A leucine on a helix of the target lay at the heart of this site, with an aspartate beside it and isoleucines from nearby strands and a loop around it. The target was a GSKIP domain-containing protein from Flustrina, possibly a single domain of it, and the binder was a nanobody. Every structure and binding effect described here came from computation, and none was measured in an experiment.

Target sequence: MEDYDLRNECSRIITEIQPHVSSAEVSKTLEYTYSVAHMNLVTKEDIKMCVRLTARGFEIVGDEFDTANKEPTITYELIDQLLSDLSPKYRESFSYLLAQKLQNLQ

Starting nanobody: QVQLQESGGGLVQAGGSLRLSCAASGSLSGFFSMGWYRQAPGKQREFVAISFGDISGVAGSVKGRFTISRDNAKNTVYLQMNSLEPEDTAVYYCNVWLAGRDYWGQGTQVTVSA

The predicted pose of the binder on its target:
């Protein structure tokens, strides 16, 4: 059976999104287990948030680092959807990279 | 479709304050962000502030001076601008991000004189 460990998924996501955010790292104080992970993000707009990852997806649980004190109203299937709603510079960063690659193929 | 109406721009002396308002109307459903951008002559449009749910933020260049707030009942976002400097002179645009699309207002001029 394939090992299912959200810590591995969280670590992979943090690596993937680094170019498109100011910072992303695992929370050092909130739950970080095979079934629940927390990460601290800062967007390029300087917006801080704490995001929880579970089998249901991604939820914003705090507006400060290491904080899970908000009732989430949205569960996102993909971190890209969450960041696209909150960070215009995240959307722009991905679009710029795609446009650059298309120009290089021509 | 979404319509945006900005107000509150004008001429103010350096050190002064202004409050911008933007009311959104039309086909507003689900969760959407509201925010502010600005564009000075000869420069690119730049991010100023965003509000989405209980999360908000402002650009580093205006942190401590500008505050964004939102009245969800009125679908209205506000930009409180304090300690204004001549460098804040620009056309300020309201923005809505809804269902994968940007909507823009017509802009309101803010001019800060020395």
């Amino acid at each position: 059976m394939e090992d299912y460990d959200l810590r591995n998924e969280c670590s992979r996501i943090i690596t993937e999104i680094q170019p498109h955010v100011s910072s992303a790292e695992v929370s050092k104080t909130l739950e970080y287990t095979y079934s629940v992970a927390h990460m601290n993000l800062v967007t390029k707009e300087d917006i801080k948030m704490c995001v929880r990852l579970t089998a249901r997806g991604f939820e914003i649980v705090g507006d400060e680092f290491d904080t899970a004190n908000k009732e989430p109203t949205i569960t996102y299937e993909l971190i890209d959807q969450l960041l696209s709603d909150l960070s215009p510079k995240y959307r722009e960063s991905f679009s710029y990279l795609l446009a650059q690659k298309l120009q290089n193929l021509q | 479709q979404v319509q945006l109406q900005e107000s509150g721009g004008g001429l103010v002396q350096a050190g002064g304050s202004l409050r911008l308002s933007c009311a959104a109307s039309g086909s507003l459903s689900g969760f959407f962000s509201m925010g502010w951008y600005r564009q000075a002559p000869g420069k690119q449009r730049e991010f100023v502030a965003i509000s989405f749910g209980d999360i908000s933020g402002v650009a580093g260049s205006v942190k401590g001076r500008f505050t964004i707030s939102r009245d969800n009942a009125k679908n209205t976002v506000y930009l409180q601008m304090n300690s204004l400097e001549p460098e804040d002179t620009a056309v300020y645009y309201c923005n809505v991000w809804l269902a994968g699309r940007d909507y823009w207002g017509q802009g309101t001029q803010v001019t800060v004189s020395a």

Numbering runs sequentially along each chain and follows no antibody scheme. In the starting model, the binder's CDR2 residues I50, F52 and I55 gathered around target L86. CDR1 reached the target's T73 and I74, CDR3 met its D85 and R91, and the framework touched its E45, D46 and P88. Each variant was built on the best design so far, the template, and compared with it.

F52Y with S56L, both in CDR2, was predicted to weaken binding greatly. F52 had packed against target I74, D85 and L86, while S56 only grazed target I47. The variant could not be docked with confidence. Both substitutions added bulk, so crowding was possible, but neither could be blamed alone.

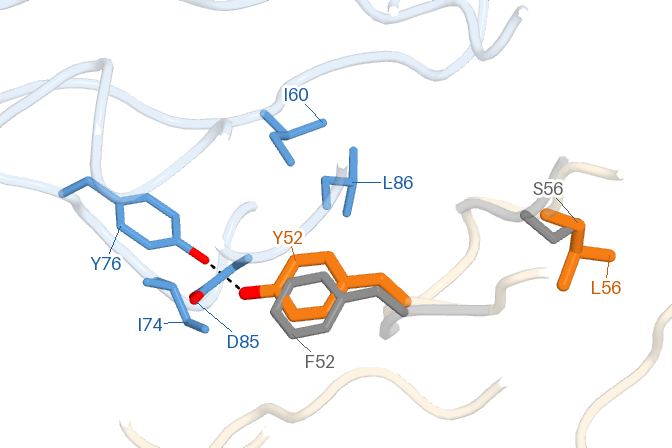
F52Y and S56L near target I74, Y76, D85 and L86, with old side chains in gray, new ones in orange and target residues in blue. Here and below, any dashes link polar atoms that lie close in one sampled model; the discussion ignores those that don't recur across predictions.

F31W in CDR1 with I50D in CDR2 also ranked far lower. F31 had rested on target T73 and I74, and I50 on target I47, L86 and P88. No reliable binding mode emerged, though burying a charged aspartate among such nonpolar residues would generally be costly.

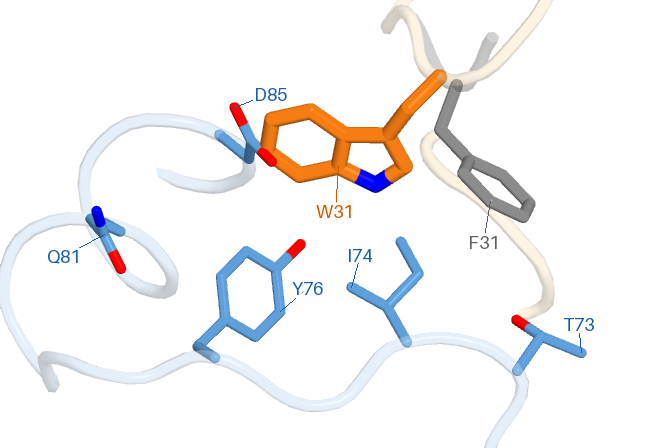
F31W near target T73, I74 and D85, with the variant laid onto the template's pose.

With S56L in CDR2 and W97I in CDR3, predicted affinity fell sharply. W97 had hydrogen-bonded to target D85 and lain against target R91, and isoleucine offers neither a side-chain donor nor a broad ring. The placement was uncertain, however, and S56L had now appeared in two poor variants, so it remained a suspect too.

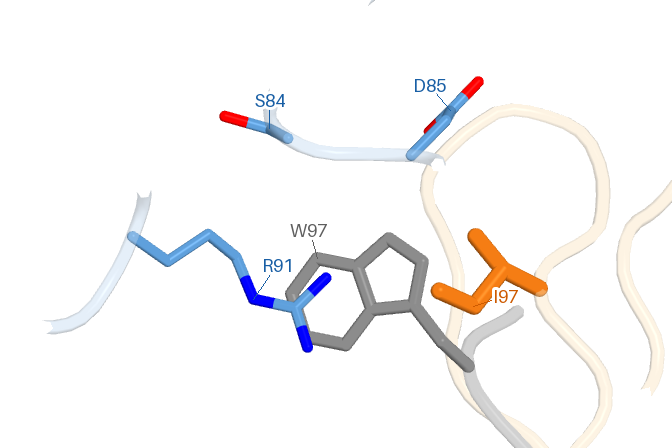
W97I beside target S84, D85 and R91.

The CDR1 pair F31I and S33P ranked lower, without a dependable model of the complex. Isoleucine offered less surface for target T73 and I74. Proline, at a position that had just brushed target D85, removed both a hydroxyl and a backbone NH and may have strained the loop.

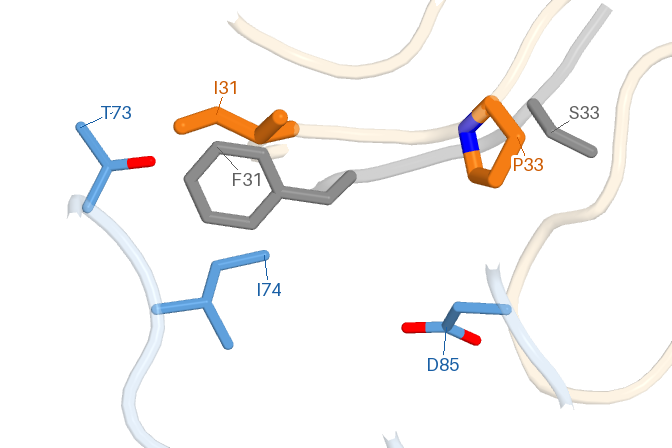
F31I and S33P near target T73, I74 and D85.

S33T in CDR1 with V58L in CDR2 left predicted binding about the same. T33 formed a hydrogen bond to the backbone of target D85, and L58 stayed at the fringe near target E45. Binder I55, meanwhile, lost its packing on target D63. A new hydrogen bond thus brought no net gain, and the starting design remained the template.

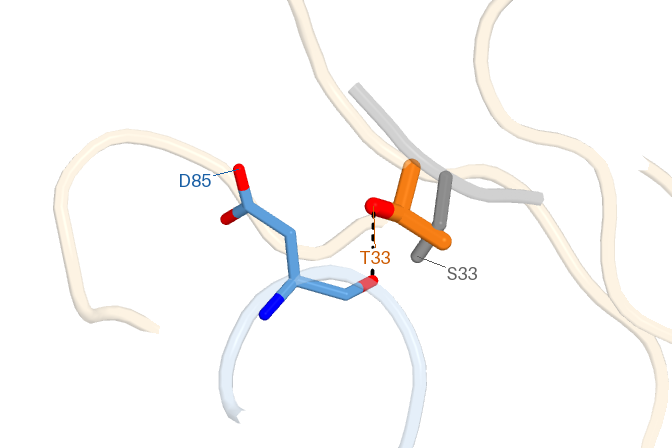
S33T next to target D85.

Predicted binding was much weaker for S33D in CDR1 with F52L in CDR2. No trustworthy pose was found. Aspartate would have brought a negative charge close to target D85, inviting repulsion, while leucine gave up the flat ring that had fitted against target I74, D85 and L86.

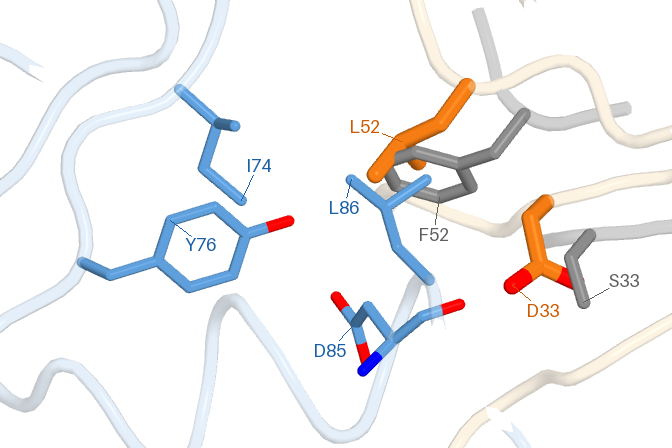
F52L and S33D near target I74, Y76, D85 and L86.

S33I with F52Y, at the same two positions, ranked far lower as well and again could not be placed reliably. Unlike the similarly branched threonine, isoleucine had no hydroxyl to offer the backbone of target D85. Tyrosine at 52 had now featured in two large losses, though never on its own.

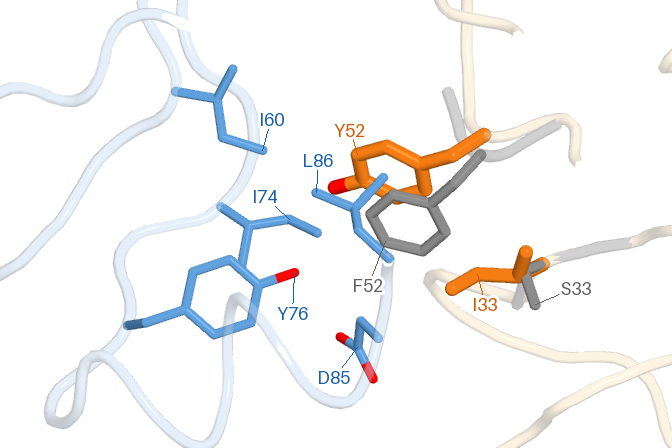
F52Y and S33I near target I74, Y76, D85 and L86, with the variant laid onto the template's pose.

F32Y in CDR1 with A99S in CDR3 made no appreciable difference to predicted affinity. Neither position held a lasting contact with the target before or after, so the added hydroxyls apparently found no partner there.

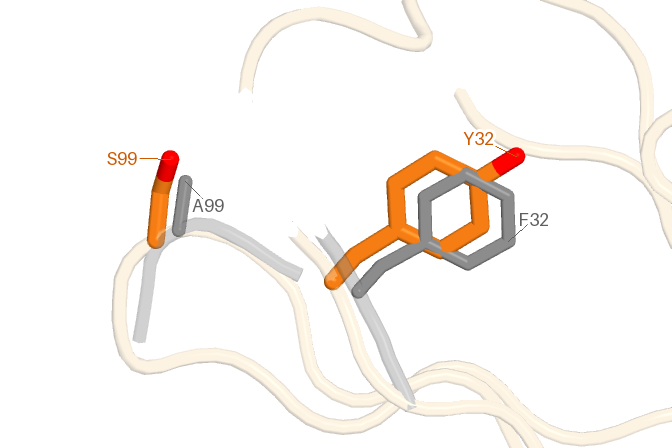
F32Y and A99S, with no target residue close enough to be drawn.

F31V in CDR1 with G57V in CDR2 was predicted to weaken binding, and the docking was uncertain. Valine shortened the reach toward target T73 and I74. G57 had only skimmed target I47, but glycine permits backbone shapes that a branched residue resists, so either substitution could have mattered.

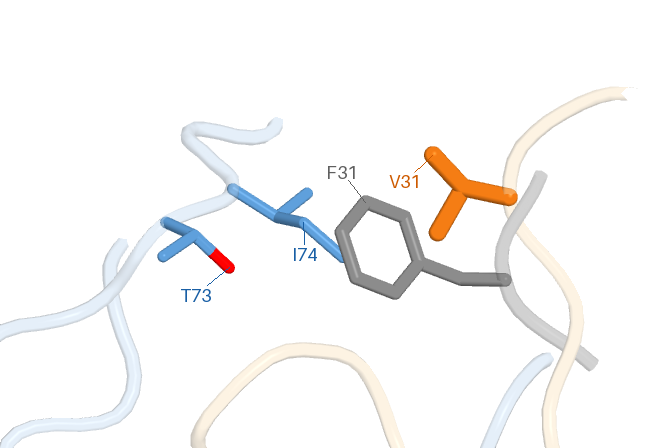
F31V near target T73 and I74.

Predicted affinity dropped steeply with S56K and G57Y, neighbours in CDR2. Both original residues were small and lay just within reach of target I47. The variant had no convincing pose, but every enlargement at 56 or 57 had accompanied a loss, which suggested that this stretch had little room to spare.

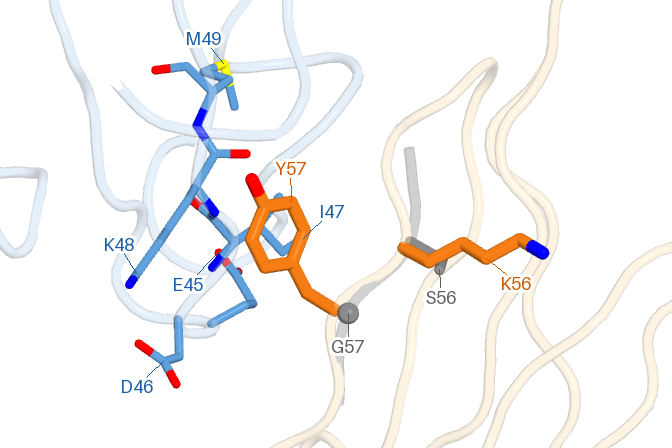
G57Y and S56K near target E45, D46, I47, K48 and M49, with the variant laid onto the template's pose.

F52H with D54V, both in CDR2, was predicted to strengthen binding. H52 kept the packing on target I74, D85 and L86 and added a hydrogen bond to target Y76. D54 had hardly reached target K70, whereas V54 packed on both K70 and target I60. Elsewhere, binder S33 gained a hydrogen bond to the backbone of target D85, and binder Y37 left target P88.

Histidine may have suited position 52 because it is flat, unlike leucine, and compact, unlike tyrosine, while carrying a polar edge. Valine showed that a neighbouring lysine need not call for an acid, since its hydrocarbon stem is also a packing surface. The credit could not be divided, and both substitutions entered the template.

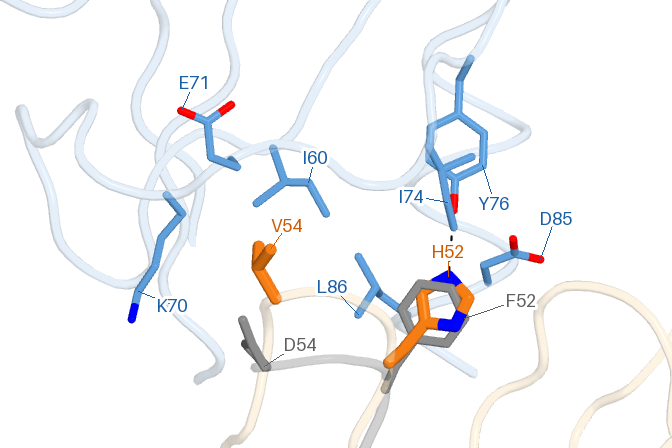
F52H and D54V among target I60, K70, I74, Y76, D85 and L86.

With F32N in CDR1 and G53V in CDR2, predicted affinity rose. F32 had made no stable contact, but N32 packed on target I74 and hydrogen-bonded to target D85, a natural partner for an amide donor. V53 also settled on I74, where glycine had offered no side chain.

The surrounding contacts shifted too. Binder F31 released target T73 and I74, and binder H52 left I74. The binder's Y37 regained target P88, its I55 reached target M49, and its W97 met target S84. The gain may therefore have reflected a broader resettling of the interface. Both substitutions were carried into the new template.

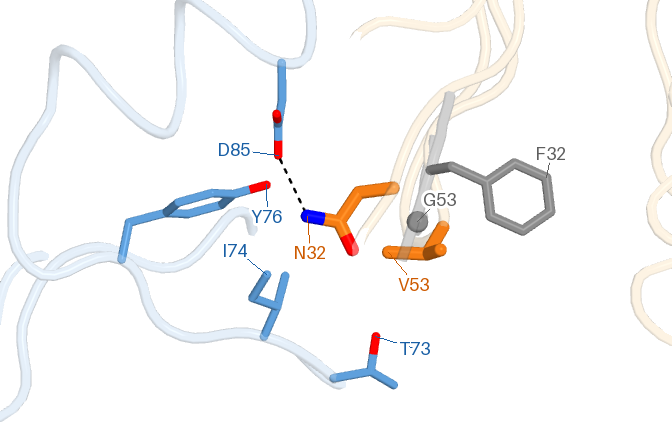
F32N and G53V beside target T73, I74, Y76 and D85.

L98Y with G100S, both in CDR3, ranked level with the template and was not kept. Although these positions lay between the binder's contacting residues W97 and D102, neither engaged the target consistently in either form.

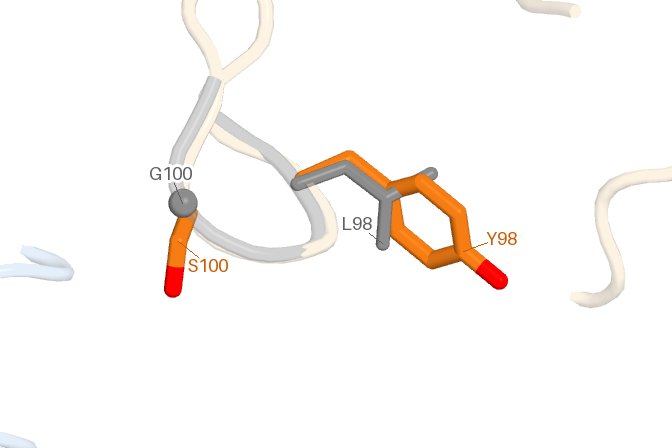
L98Y and G100S, with no target residue near enough to be drawn.

Predicted binding was far weaker with I50M and V58P in CDR2. M50 packed on target I47 and L86 just as I50 had. P58 lost a marginal touch on target E45, and binder W97 came away from target S84. These modest changes did not explain so large a fall. Proline may have distorted the backbone where leucine had been tolerated, or flexible methionine may have fitted less snugly.

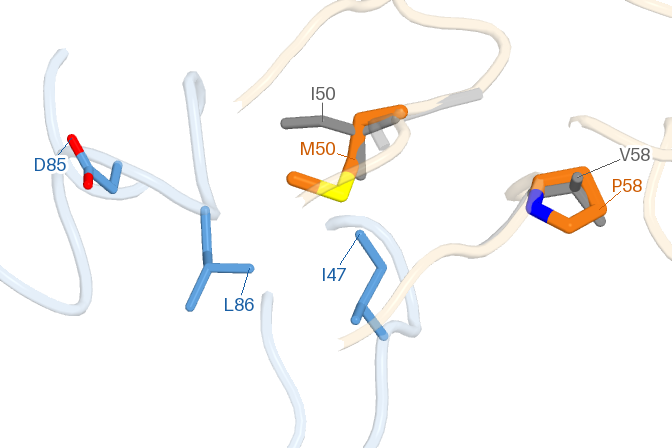
I50M and V58P near target I47, D85 and L86.

L98Y with A99N, in CDR3, left predicted affinity essentially unchanged, and the template stayed. Once more, neither position made a persistent target contact, consistent with this part of the loop lying outside the interface.

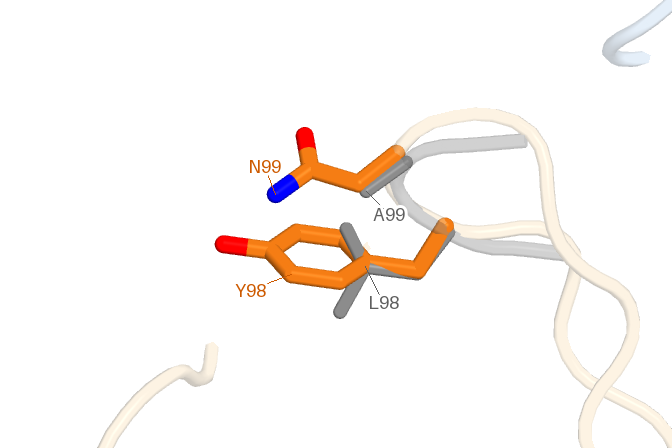
L98Y and A99N, with no target residue within drawing range.

The CDR2 pair I50P and I55V ranked far lower and gave no credible pose. I50 had covered target I47 and L86, while I55 had spanned target M49, I60, D63 and L86. Shortening both probably left the hydrophobic centre poorly filled, and proline may also have disturbed the backbone.

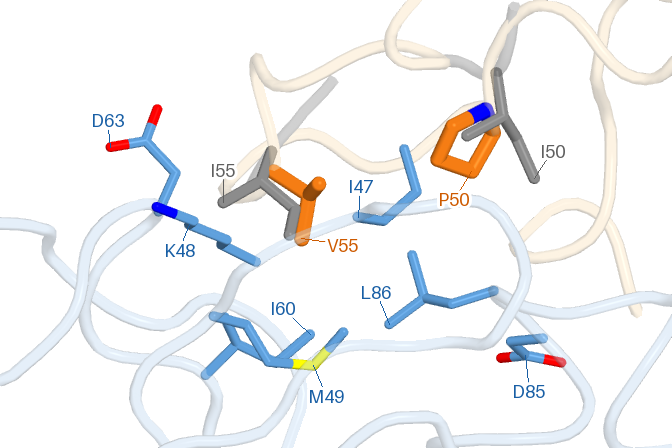
I55V and I50P near target I47, M49, I60, D63 and L86.

I50P with V53G, also in CDR2, was predicted to weaken binding severely. P50 kept target I47 but lost L86, and the restored glycine gave up target I74. Binder N32 lost its hydrogen bond to target D85, binder I55 left target M49, and framework F47 shifted from target I47 to P88. New contacts from binder S33 to target D85 and binder S56 to target D63 apparently did not make up for the lost packing.

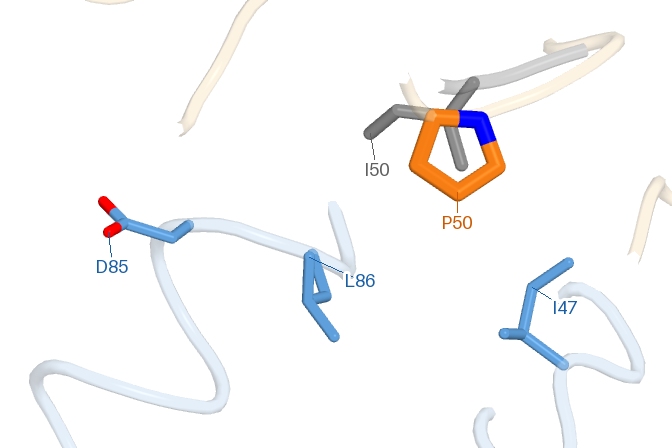
I50P near target I47, D85 and L86.

The best design overall carried F32N, F52H, G53V and D54V. It ranked far higher than the starting nanobody, although its modelled interface was only moderately confident.

Final nanobody: QVQLQESGGGLVQAGGSLRLSCAASGSLSGFNSMGWYRQAPGKQREFVAISHVVISGVAGSVKGRFTISRDNAKNTVYLQMNSLEPEDTAVYYCNVWLAGRDYWGQGTQVTVSA

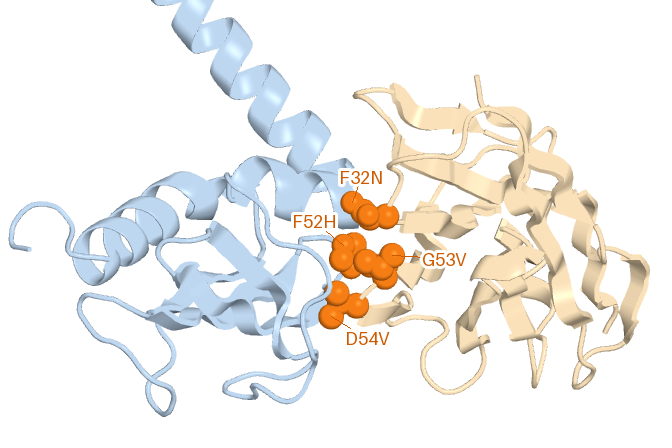
The whole final complex, with the target in pale blue, the binder in pale orange and side chains that differ from the start as orange spheres.

For this target, the predictions favored a hydrophobic CDR2 with well-placed polar groups beside it. Binder I50 and I55 covered target L86 and the adjoining strands, while valines at 53 and 54 met target I74, I60 and K70. Position 52 did best with a compact polar ring, histidine, that packed on target L86 and bonded to Y76. Target D85 was served by small, neutral hydrogen-bond donors, binder N32 and S33. At the edges, the binder's W97 lay on target S84 and R91, its D102 formed a salt bridge with R91, and its framework Y37 and F47 covered target P88, E45 and I47.

The predictions disfavored variants that replaced binder I50, shortened I55, removed the ring at 31 or 97, enlarged 31, 56 or 57, or put tyrosine or leucine at 52. The same held for an acid or a residue without a hydroxyl at 33, and for proline at 58, while changes at 98 to 100 made little difference. Because substitutions always came in pairs, these preferences remained inferences about individual positions.